Mutations in a minibinder against ribosomal protein bS18

The target is small ribosomal subunit protein bS18.

Target sequence: MPRKPERKPGKKPNPLDQAGITHIDYKDTDLLRRFISDRGKIRSRRVTRVTVQQQRRLAKAIKNAREMALLPYSSR

Starting binder sequence: SGAIHRRVRRMAAPISREITRLMREGEYDAALRLLRSAKREIRAVVRGAGWRLEEFRVAKRGDRYVVRAVLRPA

Predicted starting complex, target first:
Amino acid sequence: MPRKPERKPGKKPNPLDQAGITHIDYKDTDLLRRFISDRGKIRSRRVTRVTVQQQRRLAKAIKNAREMALLPYSSR
Amino acid sequence: SGAIHRRVRRMAAPISREITRLMREGEYDAALRLLRSAKREIRAVVRGAGWRLEEFRVAKRGDRYVVRAVLRPA
Repeated sequence: MPRKPERKPGKKPNPLDQAGITHIDYKDTDLLRRFISDRGKIRSRRVTRVTVQQQRRLAKAIKNAREMALLPYSSR
Repeated sequence: SGAIHRRVRRMAAPISREITRLMREGEYDAALRLLRSAKREIRAVVRGAGWRLEEFRVAKRGDRYVVRAVLRPA
């Protein structure tokens, strides 16, 4: 079987912009979980496709959610 | 445990109750602000006793939110 990389368009849409999300709310744990790996770290921007500033806001929101026990810390 | 551990536990108990109340009312921002203010105050007390605050967060226990503080010698 030929091995070809999975092909995606060169300009992937920013999922936060596509959803019209301008404020990243730490209380919206369903949103935050989309950007967290199995180990509880925020996924890299290569995967999240958000801007640098959005990534920082996601990381801050995840930290806030963890401090308030809305998200677990890592599974370890 | 020592006197500083007991003092922090006494300081944390009413904070846990107020955070639980605020979270039940949906006042998440107020609860987070309270947690941050409490952390600052407790850190100062702990430092004055020759210790440092290593961890300060909330643990959910059923429908309650309990402050968890971990102290370490300075």

All structures and binding effects described here are model predictions, and none is an experimental finding.

1. Does Ala31→Met, in the binder's second helix, favour binding or disfavour it? Prediction: Strongly disfavours it. Alanine only grazes target Met68, and with methionine the binder cannot be placed reliably on the target. A long side chain probably has no room here. The starting design remains the current lead.

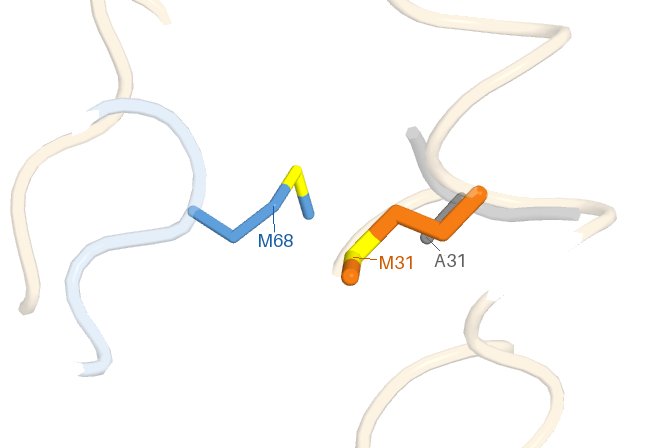
Ala31→Met overlaid on the earlier design's pose beside target Met68, with the old side chain gray, the new one orange and the target residue blue. In every panel, a dashed line is a polar contact in that particular model; the description keeps to bonds found in a majority of the models.

2. Were the binder to carry Val58→Gln in its first strand, how would it fare? Prediction: Likely on par with the current lead, which stays. Valine's backbone hydrogen bond to the backbone of target Glu67 gives way to a bond from glutamine to the backbone of target Met68. Both residues rest against Met68, though binder Leu35 no longer does. One bond may compensate for the other.

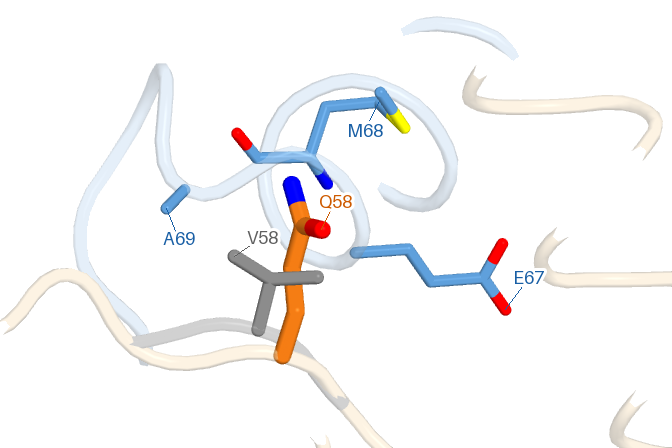
Val58→Gln with target Glu67, Met68 and Ala69.

3. Would Arg57→His, in the same strand, be a gain or a loss for binding? Prediction: A gain. Arginine lies against target Tyr73, while histidine touches both Tyr73 and target Glu67. The compact ring may fit between them better than a long, flexible chain. This variant becomes the current lead.

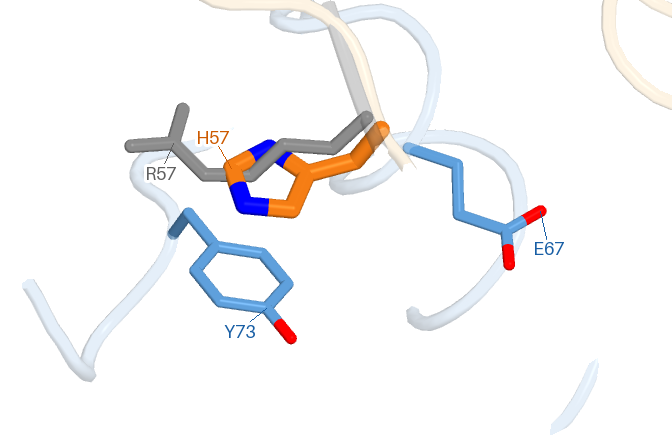
Arg57→His with target Glu67 and Tyr73.

4. Say we put Leu35→Ile into the binder's second helix. Gain, loss, or no real change in binding? Prediction: A large loss. Leucine contacts target Glu67 and Met68, but isoleucine reaches only Met68. Binder His57 also parts from Glu67, and binder Val58 loses its backbone bond and its Met68 contact. Branching closer to the backbone seems to unsettle the neighbouring strand's fit.

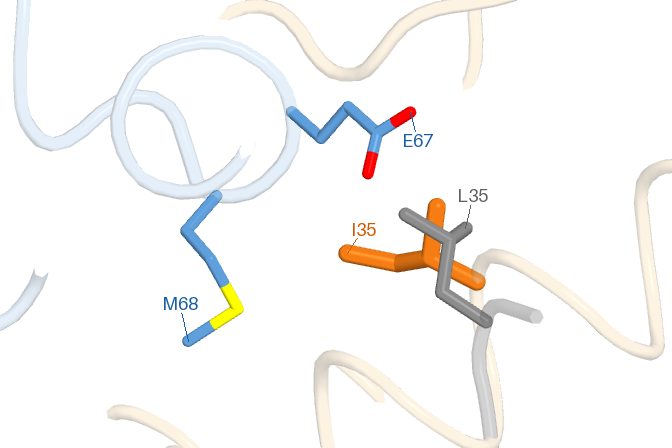
Leu35→Ile with target Glu67 and Met68.

5. Does Val58→His favour binding or disfavour it? Prediction: Strongly disfavours it. Valine pairs with the backbone of target Glu67 and leans on target Met68, whereas the histidine variant yields no trustworthy arrangement of the complex. Since flexible glutamine is tolerated, the rigid ring may be the difficulty.

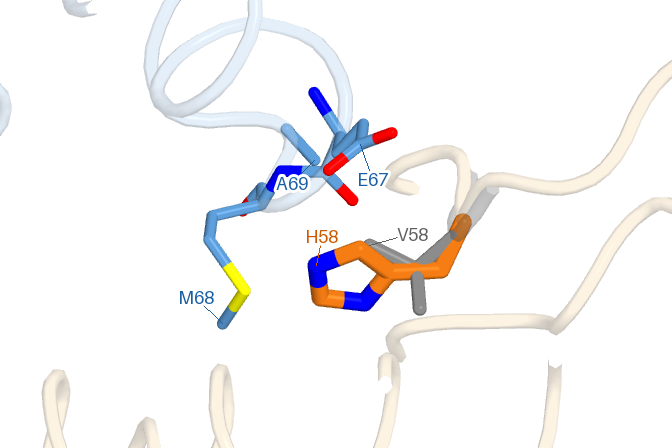
Val58→His with target Glu67, Met68 and Ala69.

6. With Glu55→Asn in its first strand, how would the binder fare? Prediction: Likely worse than the current lead. Glutamate brushes target Tyr73 and Ser75, and the shorter, uncharged asparagine brushes only Tyr73. Such faint contacts do not readily explain the decline.

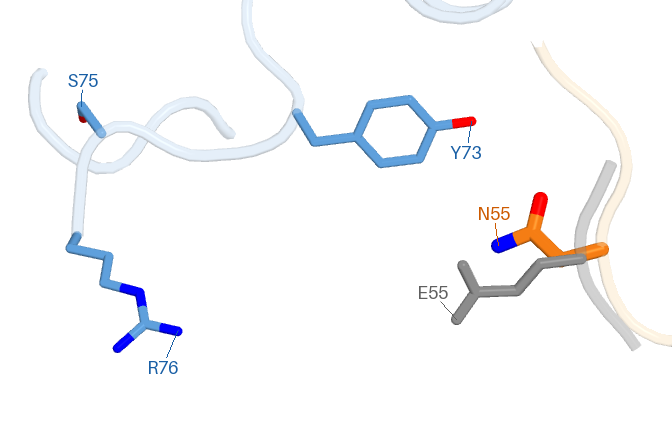
Glu55→Asn with target Tyr73, Ser75 and Arg76.

7. Would Leu32→Phe, in the second helix, be a gain or a loss for binding? Prediction: Neither one. Both side chains nestle against target Tyr26, Asn64 and Met68. Binder Asp29 loses its backbone hydrogen bond to Tyr26, and binder Arg36 its bond to Asn64, which the larger hydrophobic surface may offset. Leucine stays.

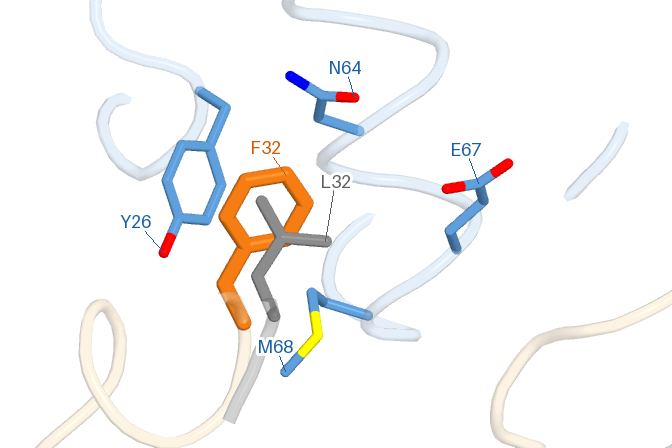
Leu32→Phe with target Tyr26, Asn64, Glu67 and Met68.

8. Say we introduce Val58→Ile. Gain, loss, or no real change? Prediction: No real change. Isoleucine preserves the backbone bond to target Glu67 and the contact with target Met68, although binder Leu35 loses touch with Met68. A slightly larger side chain of similar shape appears acceptable, but the current lead keeps valine.

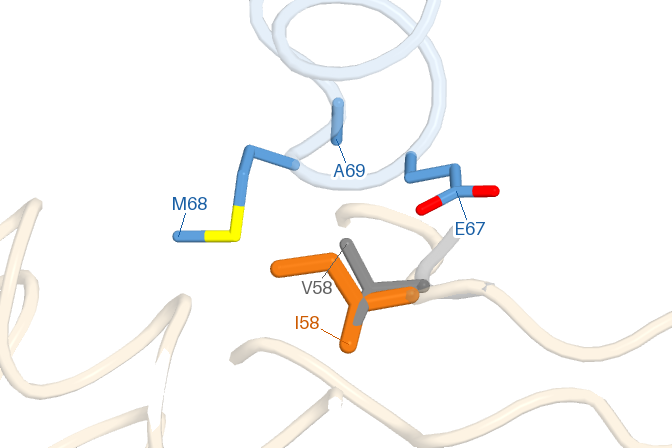
Val58→Ile with target Glu67, Met68 and Ala69.

9. Does Leu35→His favour binding or disfavour it? Prediction: Disfavours it heavily. Like isoleucine, histidine retains target Met68 but gives up target Glu67. Two quite different replacements share that loss, suggesting that leucine's shape matters because it spans both residues.

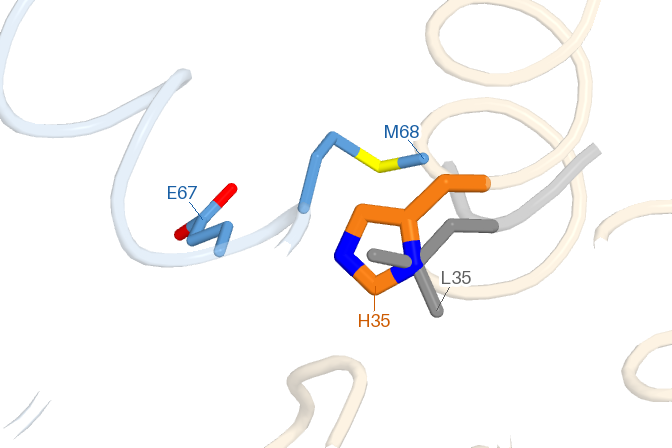
Leu35→His with target Glu67 and Met68.

10. Were the binder to carry Tyr65→Phe in its second strand, how would it fare? Prediction: Likely level with the current lead. Either ring sits against target Ala69, so the hydroxyl appears to contribute little. Tyrosine is retained.

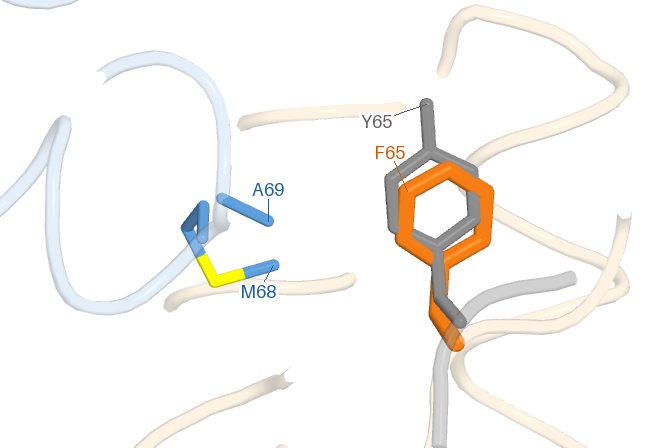
Tyr65→Phe with target Met68 and Ala69.

11. Would Leu32→Trp be a gain or a loss for binding? Prediction: A loss. Tryptophan still meets target Tyr26, Asn64 and Met68, while binder Arg36 loses its hydrogen bond to Asn64. Phenylalanine sheds that bond without penalty, so tryptophan's greater bulk is the more plausible cause.

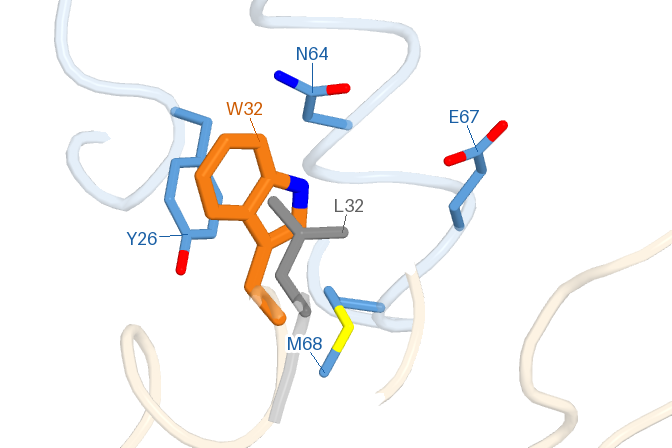
Leu32→Trp with target Tyr26, Asn64, Glu67 and Met68.

12. Say we build in His57→Lys. Gain, loss, or no real change? Prediction: Loss. Lysine, like arginine, touches target Tyr73 but misses target Glu67. Binder Leu35 and Val58 both separate from target Met68, and Val58's backbone bond to Glu67 disappears. A long, positive chain seems to support this patch less well than histidine's ring.

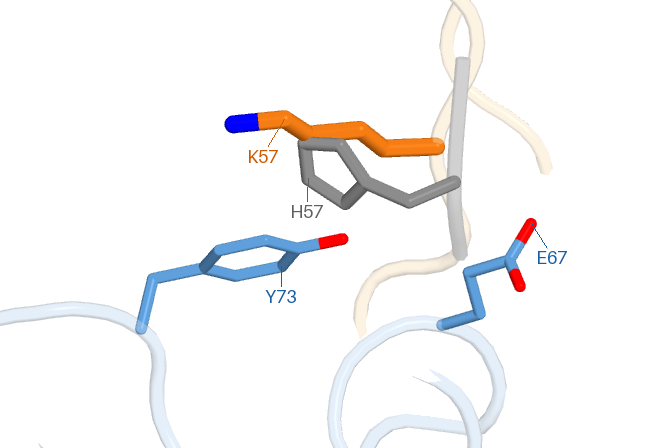
His57→Lys with target Glu67 and Tyr73.

13. Does Arg36→Gln, in the second helix, favour binding or disfavour it? Prediction: Favours it. Glutamine keeps the hydrogen bond to target Asn64 but forfeits the salt bridge to target Glu67. Binder Glu55 now settles against target Tyr73, while binder Lys39 comes near the similarly charged target Lys63. These mixed changes do not clearly explain the gain. The mutation joins His57 in the current lead.

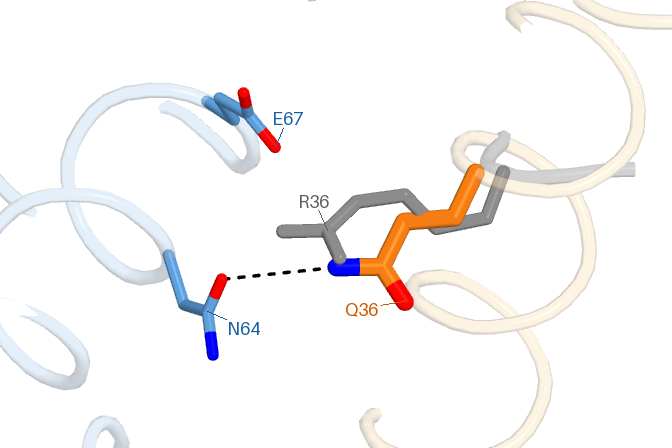
Arg36→Gln with target Asn64 and Glu67.

14. With Asp29→Asn in its second helix, how would the binder fare? Prediction: Likely on par with the current lead. Asparagine maintains the hydrogen bonding to target Tyr26 but, being neutral, loses the salt bridge to target Lys27. That charge pair appears dispensable, though aspartate stays.

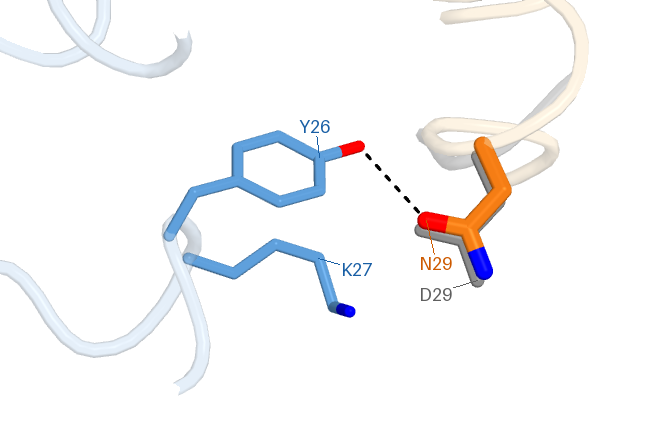
Asp29→Asn with target Tyr26 and Lys27.

15. Would Ala31→Leu be a gain or a loss for binding? Prediction: A large loss. Alanine's light touch on target Met68 gives way to a complex with no dependable geometry. As with methionine, crowding is a reasonable guess, either at the interface or within the binder.

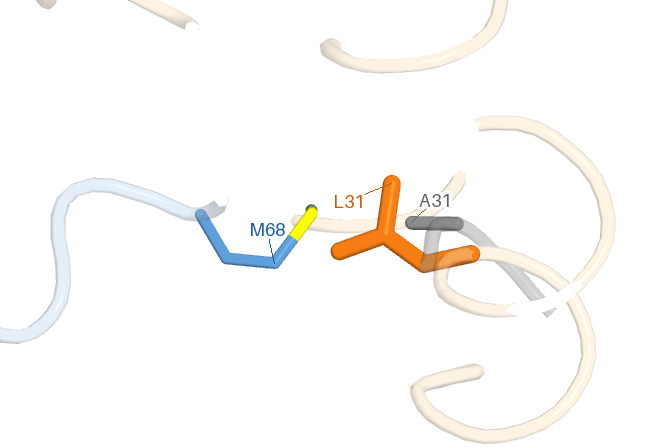
Ala31→Leu overlaid on the earlier design's pose beside target Met68.

16. Say we place Tyr28→Ile in the second helix. Gain, loss, or no real change? Prediction: Gain. In the current lead, tyrosine makes a backbone hydrogen bond to target Tyr26 and lies against target Lys27. Isoleucine does both and also presses against Tyr26, perhaps because a compact hydrophobic group fits more closely. The mutation is carried forward.

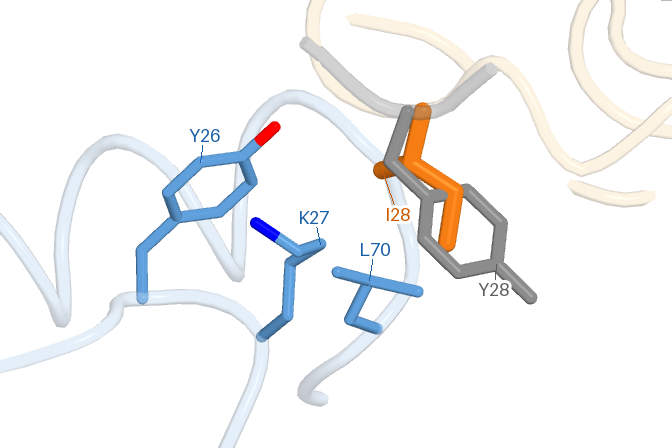
Tyr28→Ile with target Tyr26, Lys27 and Leu70.

17. Does Ile28→Trp favour binding or disfavour it? Prediction: Disfavours it. Tryptophan keeps the backbone bond and the contact with target Lys27, but its packing shifts from target Tyr26 to target Leu70. Binder Leu35 also loses target Met68. Both aromatic residues trail isoleucine here, which suggests that a snug fit against Tyr26 matters more than reach.

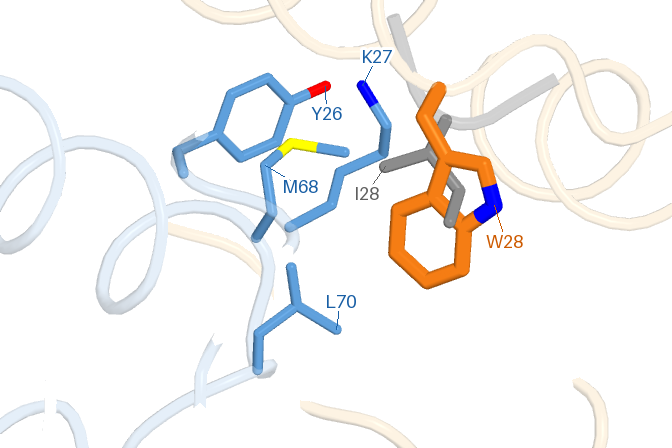
Ile28→Trp with target Tyr26, Lys27, Met68 and Leu70.

The best design of the series carries Tyr28→Ile/Arg36→Gln/Arg57→His. It is predicted to bind far better than the start, and its interface is modelled with confidence.

Final binder sequence: SGAIHRRVRRMAAPISREITRLMREGEIDAALRLLQSAKREIRAVVRGAGWRLEEFHVAKRGDRYVVRAVLRPA

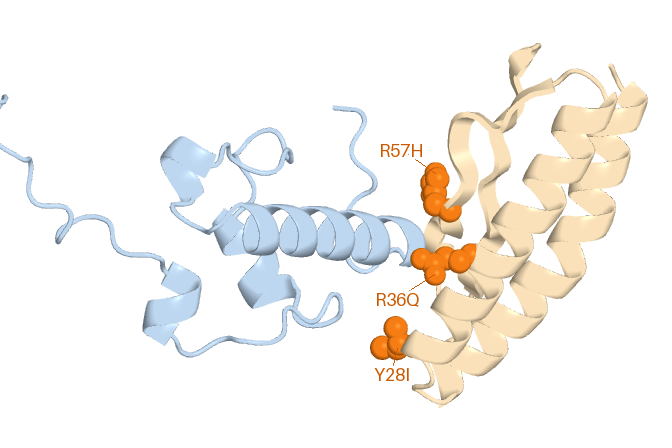
The whole final complex, with the target pale blue, the binder pale orange and the side chains that differ from the start as orange spheres.

What, then, does this target want from a binder? The predictions favour closely fitted hydrophobic side chains around target Met68, supplied by binder Met23, Leu32, Leu35 and Val58. Position 35 prefers leucine, which also reaches target Glu67, and position 31 prefers a small alanine. Position 32 accepts leucine or phenylalanine. Position 58 accepts valine, isoleucine or glutamine, each hydrogen bonding to the target's backbone.

Around that centre, the predictions favour isoleucine at binder position 28, against target Tyr26 and Lys27, and aspartate or asparagine at 29 to hydrogen bond with Tyr26. They also favour glutamine at 36 for target Asn64, histidine at 57 for target Glu67 and Tyr73, and glutamate over asparagine at 55. Either tyrosine or phenylalanine at 65 covers target Ala69.

The heaviest predicted penalties come from enlarging binder Ala31, replacing Leu35 with isoleucine or histidine, and putting histidine at 58. Tryptophan at 28 or 32 and long, positive side chains at 57 are also best avoided. Overall, the predictions seem to reward a well-fitted shape more than added bulk or the salt bridges at 29 and 36.